# Side-chain replacements in a nanobody designed against an L,D-transpeptidase domain

The target was an L,D-transpeptidase catalytic domain-containing protein from Bacillota: MPSYNIRVSIERLRLDLLDGNEVVRSYPVALGKLATSTPQGNFTIISKVPYPNSYPGGPLSVFGTYWLGLSKPHYGIHGTNNPSSIGHYVSHGCIRMYNEDVNALAKIVPIGTPVRIRQK

The starting binder was a nanobody (VHH): EVQLLESGGGLVQPGGSLRLSCAASGRTSTVIAMAWFRQAPGKERELVSEIDWFGDTNYADSVKGRFTISRDNSKNTLYLQMNSLKPEDTAVYYCNALDQVGRRLVNYWGQGTLVTVSS

Modelled complex:
Amino acid sequence: MPSYNIRVSIERLRLDLLDGNEVVRSYPVALGKLATSTPQGNFTIISKVPYPNSYPGGPLSVFGTYWLGLSKPHYGIHGTNNPSSIGHYVSHGCIRMYNEDVNALAKIVPIGTPVRIRQK
Amino acid sequence: EVQLLESGGGLVQPGGSLRLSCAASGRTSTVIAMAWFRQAPGKERELVSEIDWFGDTNYADSVKGRFTISRDNSKNTLYLQMNSLKPEDTAVYYCNALDQVGRRLVNYWGQGTLVTVSS
Repeated sequence: MPSYNIRVSIERLRLDLLDGNEVVRSYPVALGKLATSTPQGNFTIISKVPYPNSYPGGPLSVFGTYWLGLSKPHYGIHGTNNPSSIGHYVSHGCIRMYNEDVNALAKIVPIGTPVRIRQK
Repeated sequence: EVQLLESGGGLVQPGGSLRLSCAASGRTSTVIAMAWFRQAPGKERELVSEIDWFGDTNYADSVKGRFTISRDNSKNTLYLQMNSLKPEDTAVYYCNALDQVGRRLVNYWGQGTLVTVSS
């Protein structure tokens, strides 16, 4: 049984998917700017909602194609309608991924997957 | 649950302005985004603008530069400032809140407010 967990490195602007201690995937992300920095801590994925199930009536959303809710209220790992933001500190705190990347991540990780967000 | 009440619609001449308001009440502590949608007669409901909890916004191309979404969290009120209105903006405008309820995202909708742009 895989032991999936997620590590987000603020200084690297990367989200790593691990199985135990082994990095099996790594994705670039956008994170919060200094005034609204992405919170460090230990969280879990509490919801997994794909588009269009998450947003009726519009094909493009600030959340892109997938929302992975975190145990910290209001925070999520999600897609984007602004892919040029990936690799920069430009969000107001959520973790943005390319739509194809968050879709791939969502296919792998179950609800309850640990998410650790650290500076390094 | 979240209850939404829109106001501010009306009749306006082309080139005019209106400001829509949406008062949100009930359990709003898990809302992750709010939005304005519109539906013109014979057309599908379409996204006009959205704003997430932290203030990141998006606009339909047809309204960019003319409409501004904003939110006052202390009043739980969403606004849409509509400038340079065109007959094509005529529609019923709906407030939407996207709420995280356990493992699900749930959409809440207001009753709508009519905006008519006509000379």

Numbering runs sequentially along each chain, without an antibody numbering scheme. All structures and binding effects here were computed, and none was measured.

The site spanned strands and loops. Initially, the binder's CDR1 lay against target F63, W67 and H74, while CDR3 reached target S47, V49 and I111. CDR2 ran from target S61 and V62 to H92, C94 and R96. Each step made one replacement in the template, meaning the best design so far.

## Step 1: N58D

Introducing N58D into CDR2 sharply lowered the predicted affinity. The asparagine had hydrogen-bonded to target N81, whereas the aspartate gave no reliable pose. Losing the amide's donor group or adding negative charge may have been responsible.

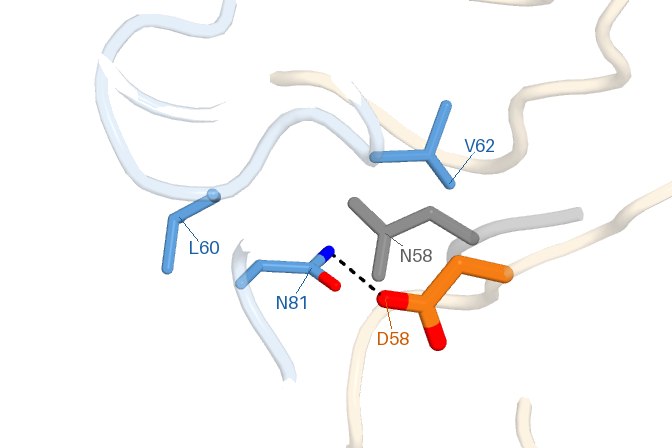
N58D near target L60, V62 and N81, with the old side chain gray, the new one orange and target residues blue. The close-ups each come from a single predicted structure, whose polar contacts are dashed; the text follows the consensus of the predictions, so the two can differ.

## Step 2: W53D

Once W53D was introduced, the modelled interaction weakened greatly. This CDR2 tryptophan had rested against target H74, and the variant could not be placed with confidence. A small carboxylate presumably could not substitute for a broad aromatic face.

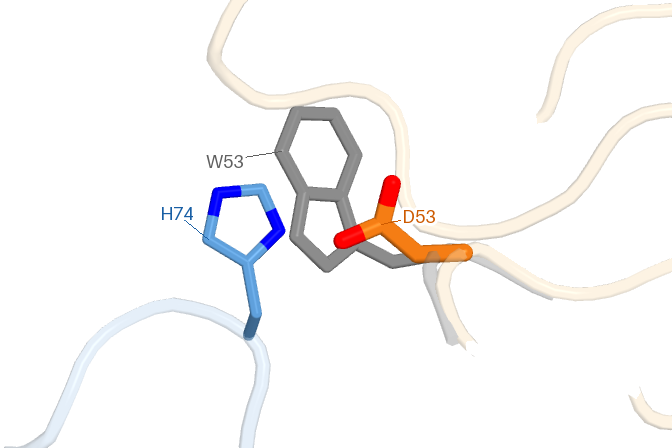
W53D beside target H74.

## Step 3: N58Y

Predicted binding after N58Y was on par with the template's. Tyrosine gave up the hydrogen bond to target N81 and only grazed L60, V62 and N81. Binder V31 also lost its backbone bond to target H74. The N81 bond thus looked dispensable, making charge the likelier problem with aspartate.

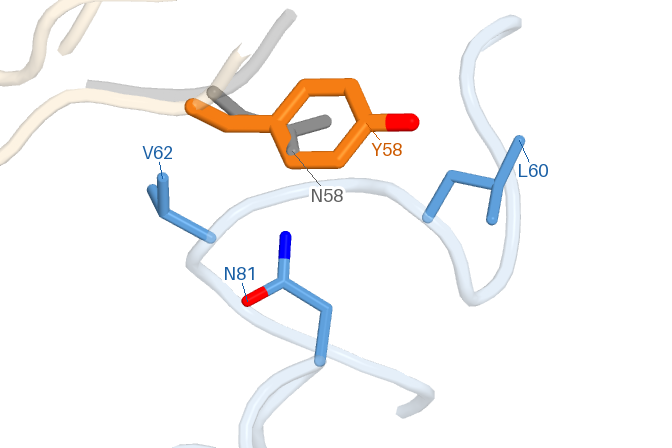
N58Y with target L60, V62 and N81.

## Step 4: G102K

With G102K, the computed association seemed to hold. Glycine and lysine alike merely brushed target I46 and S47, so this CDR3 position probably had room for a long side chain but little for it to engage. The template stayed unchanged.

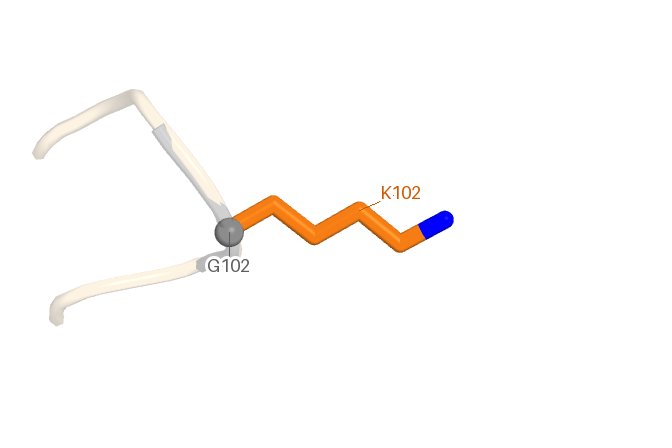
G102K, with no target residue near enough to draw.

## Step 5: N58R

N58R gave a better predicted binder and became the template. In place of the bond to target N81, arginine lay along P59, L60 and S61 and hydrogen-bonded to the L60 backbone. A long, flexible chain ending in hydrogen-bond donors plausibly suited this loop, offering a combination that aspartate and tyrosine lacked.

Elsewhere, binder L98 moved from target F63 to N53, and framework F37 left target Y55 and P56.

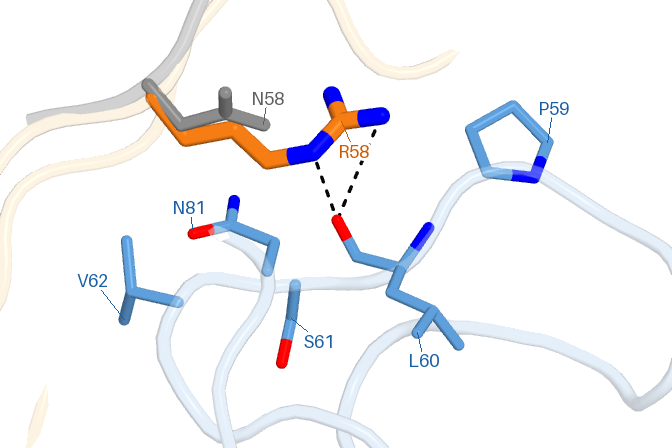
N58R with target P59, L60, S61, V62 and N81.

## Step 6: E50R

The predicted verdict on E50R was a large loss. This CDR2 glutamate had nestled against target S61 and V62 and hydrogen-bonded to the V62 backbone. Arginine yielded no trustworthy pose, perhaps because it was bulkier and could not accept that bond.

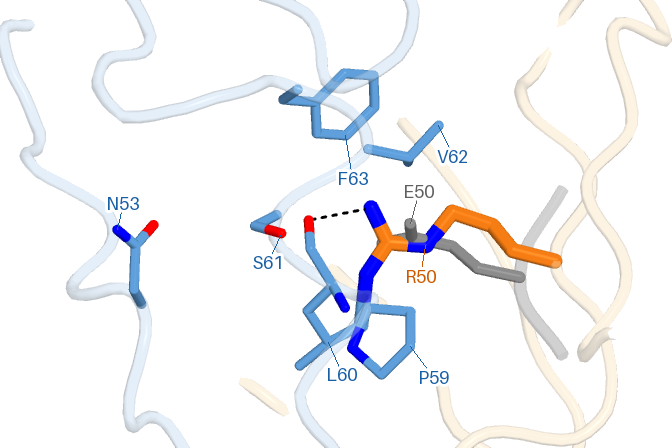
E50R near target N53, S61, V62 and F63.

## Step 7: F54K

Introducing F54K cut the expected affinity severely. The CDR2 phenylalanine had fitted among target H74, Y75, H92 and C94. Lysine kept Y75 and H92, adding a hydrogen bond to the former and a backbone bond to the latter, but lost the other two. Binder L98 also left target N53. The new bonds probably could not repay the cost of placing a charge among these rings.

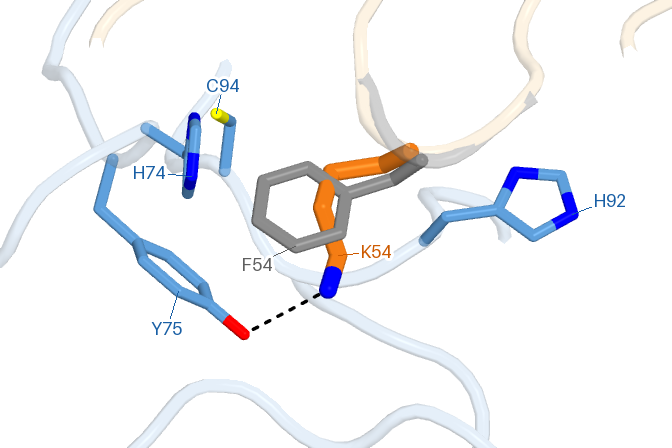
F54K among target H74, Y75, H92 and C94.

## Step 8: E50T

Once E50T was introduced, the computed interaction became much weaker. Threonine scarcely reached target V62 and made no bond to its backbone. Binder R58 also lost its packing along target P59 to S61, settling against N81, while binder F37 and L98 picked up target P56 and Y55. Together with E50R, this suggested that both glutamate's reach and its acceptor group mattered.

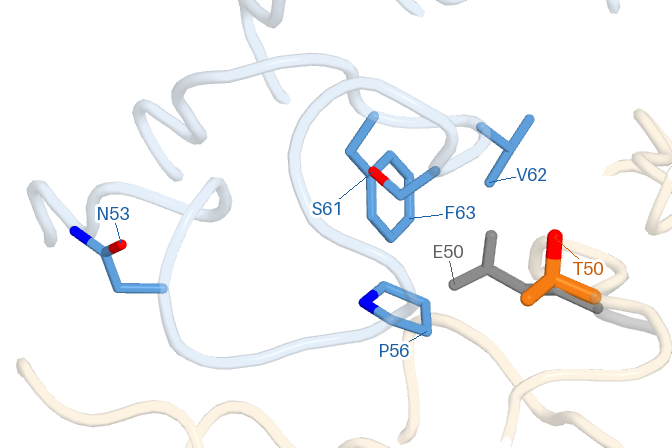
E50T near target N53, S61, V62 and F63.

## Step 9: L105Y

Modelled binding after L105Y was far worse than the template's. The CDR3 leucine had made hydrophobic contact with target V49 and W67. No dependable pose emerged for tyrosine, whose longer, rigid side chain may not have fitted there.

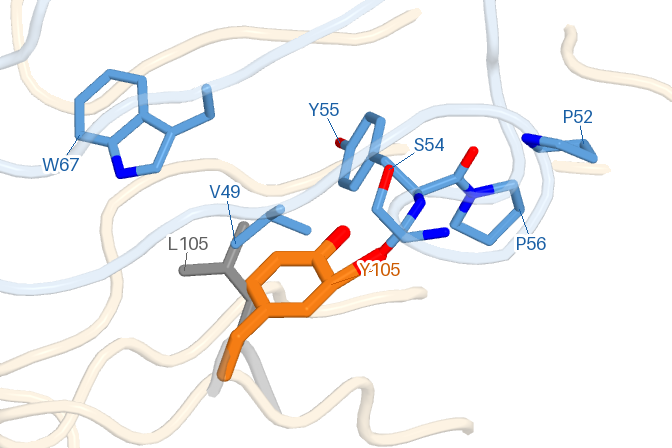
L105Y near target V49, P52 and W67.

## Step 10: F54M

With F54M, the predicted association seemed to deteriorate. Methionine retained target H74, Y75 and H92 but missed C94, and binder L98 lost target N53. Staying nonpolar may explain why it suffered less than lysine, though a flexible chain probably filled the space less snugly than the ring.

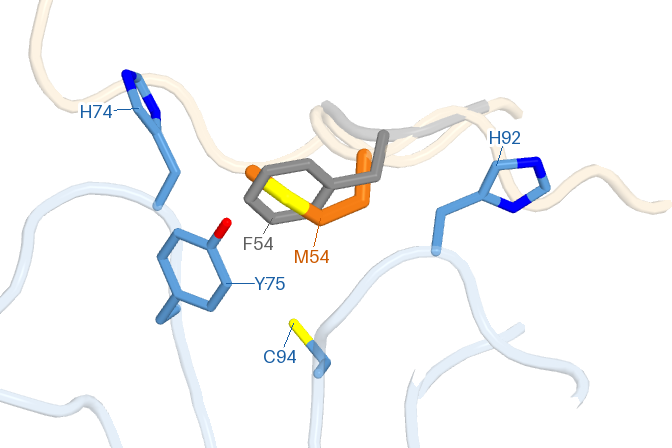
F54M among target H74, Y75, H92 and C94.

## Step 11: L105I

L105I made a much worse predicted binder. Isoleucine kept target V49 but lost W67. Binder V31 lost its bond to target H74 and binder R58 left target P59, although new contacts formed with target P56, G57 and F63. Isoleucine has leucine's size but branches nearer the backbone, so shape appeared to count as well as hydrophobicity.

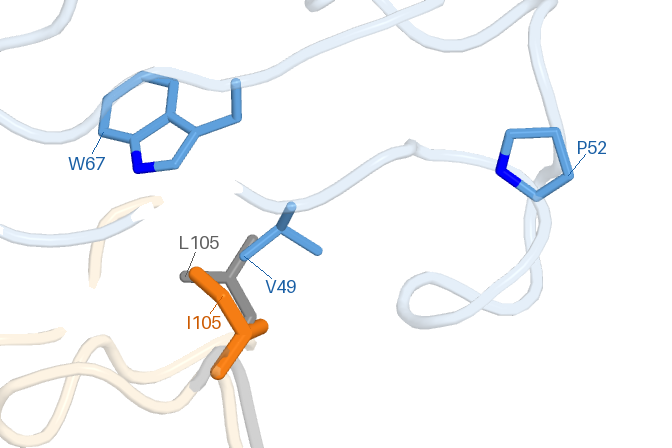
L105I with target V49, P52 and W67.

## Step 12: L105W

For L105W, the computed verdict was a heavy loss. Where leucine had bridged target V49 and W67, tryptophan left the pose unresolved. As with tyrosine, crowding was a plausible cause.

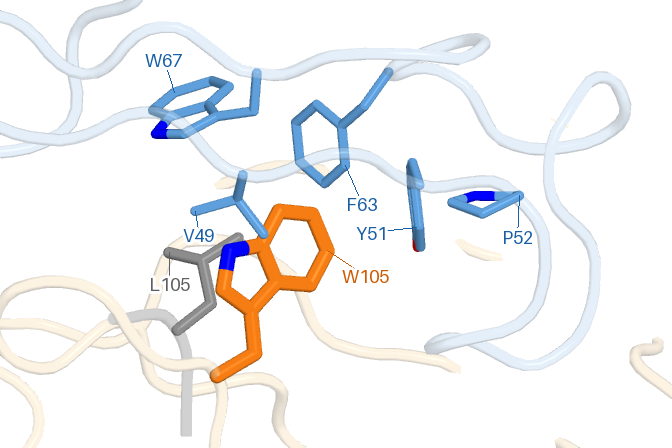
L105W near target V49, Y51, P52, F63 and W67.

## Step 13: N96T

Introducing N96T into CDR3 kept the predicted affinity about level, and the template stood. The asparagine had hydrogen-bonded to target N53, while threonine made no lasting contact. Binder E50 and N107 bonded to N53 instead, possibly compensating, although binder R58 and L98 lost target P59 and N53, respectively.

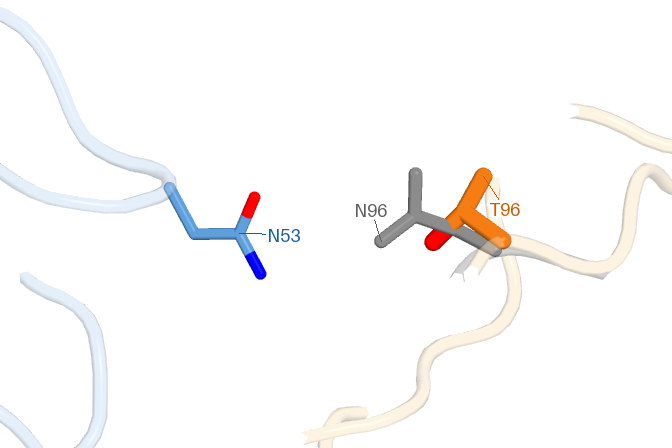
N96T beside target N53.

## Step 14: S29Q

Once S29Q was introduced into CDR1, the modelled interaction weakened markedly. Both residues made the same backbone hydrogen bond to target H74, so the local contacts did not explain it. Farther away, binder R58 lost target P59 and S61, binder L98 traded target N53 for F63, and binder F37 gained target P56, hinting at a shifted pose.

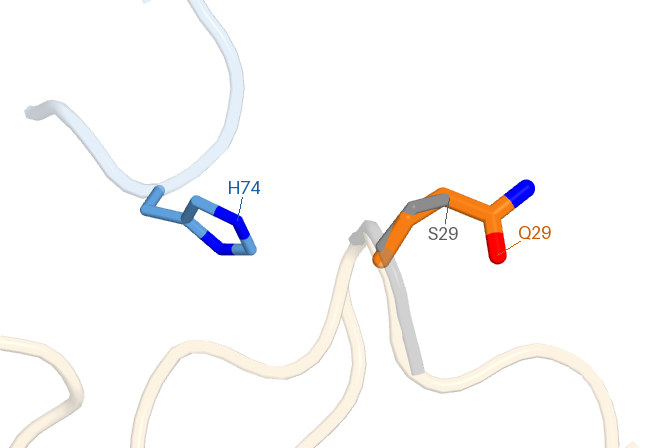
S29Q beside target H74.

## Step 15: D56Q

Expected binding after D56Q fell far below the template's. This CDR2 aspartate had formed a salt bridge with target R96 while touching and hydrogen-bonding to H92. Neutral glutamine managed only a hydrogen bond to R96. Among other shifts, binder F54 lost target C94 and binder R58 lost target P59. A short, negatively charged side chain probably served both H92 and R96 better.

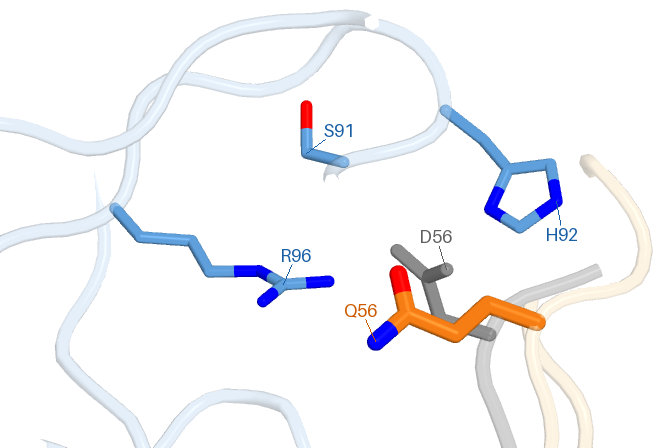
D56Q with target S91, H92 and R96.

## Step 16: T30N

With T30N, the computed association seemed to improve, and this design became the template. The CDR1 threonine had only skimmed target H74. Asparagine sat against target P73 and hydrogen-bonded to the H74 backbone, its amide apparently reaching a partner that the shorter hydroxyl could not.

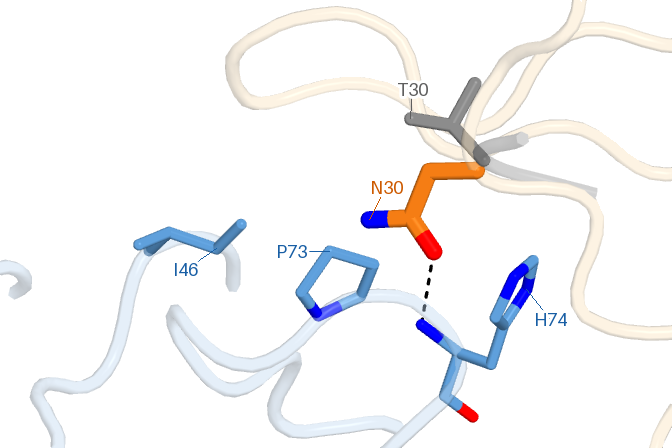
T30N with target I46, P73 and H74.

## Step 17: F54N

F54N produced a far poorer predicted binder. Of phenylalanine's partners, asparagine kept only target Y75 and H92. Binder N30 lost its hold on target P73 and H74, and binder R58 left target S61, despite gains elsewhere at target S91 and F63. As with lysine, a polar group seemed ill suited to this spot.

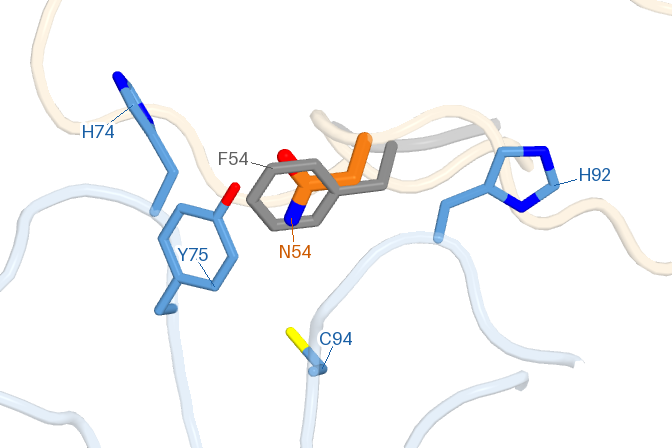
F54N among target H74, Y75, H92 and C94.

## Step 18: I32L

The modelled verdict on I32L was a loss. In CDR1, leucine touched the same target residues as isoleucine: F63, W67 and H74. Binder N30 gained a bond to target H74 and binder L98 regained target F63, while binder R58 lost target S61. These changes offered no clear explanation, though isoleucine's branching may have fitted the rings better.

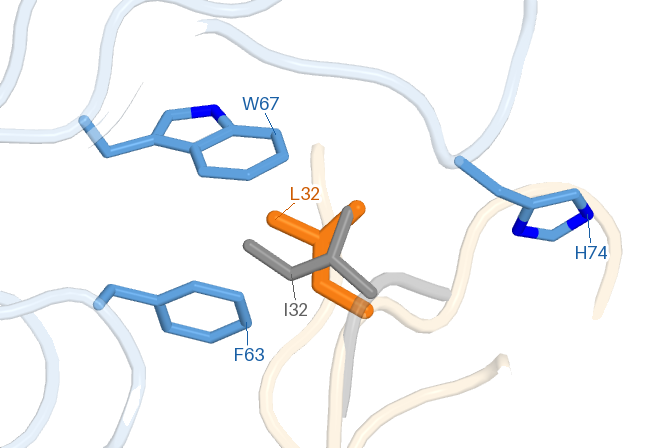
I32L against target F63, W67 and H74.

## Step 19: F54L

Introducing F54L left the predicted affinity about the same, so it was not carried forward. Leucine retained target Y75 and H92 and exchanged H74 and C94 for G93. Binder W53 gained a hydrogen bond to target H74, while binder N30 lost P73 and H74, and I32 lost H74. Neither aromaticity nor the C94 contact therefore looked essential, and a branched hydrophobe apparently sufficed.

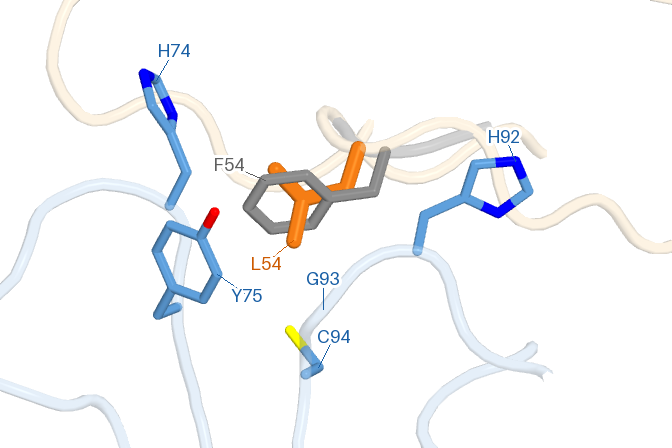
F54L among target H74, Y75, H92, G93 and C94.

## The best design and what the target favored

The best design carried N58R and T30N. It was predicted to bind better than the start, with moderate confidence in the modelled interface.

Its sequence was: EVQLLESGGGLVQPGGSLRLSCAASGRTSNVIAMAWFRQAPGKERELVSEIDWFGDTRYADSVKGRFTISRDNSKNTLYLQMNSLKPEDTAVYYCNALDQVGRRLVNYWGQGTLVTVSS

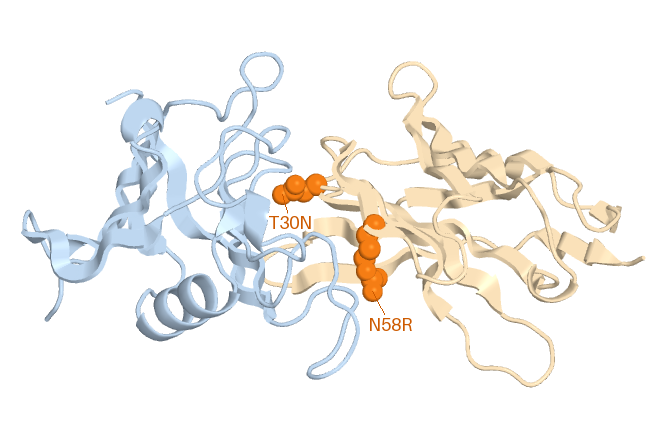
The final complex, with the target pale blue, the binder pale orange and the replaced side chains as orange spheres.

The predictions favored closely fitted nonpolar side chains at the core of the binder's interface. These were I32 against target F63 and W67, W53 against target H74, phenylalanine or leucine at 54 against target Y75 and H92, and L105 between target V49 and W67.

Around that core, they favored polar side chains able to reach specific partners. Binder N30, E50 and R58 bonded to the target backbone at H74, V62 and L60, respectively, while binder D56 paired with target H92 and R96. Binder positions 96 and 102 each tolerated the one replacement tried.

The predictions argued against aspartate at binder positions 53 and 58, polar residues or methionine at 54, aromatics at 105, glutamine at 29, and giving up the acid at 50 or 56. Even exchanging leucine and isoleucine was disfavored at 32 and 105, suggesting that this target rewarded exact shape as well as matching chemistry.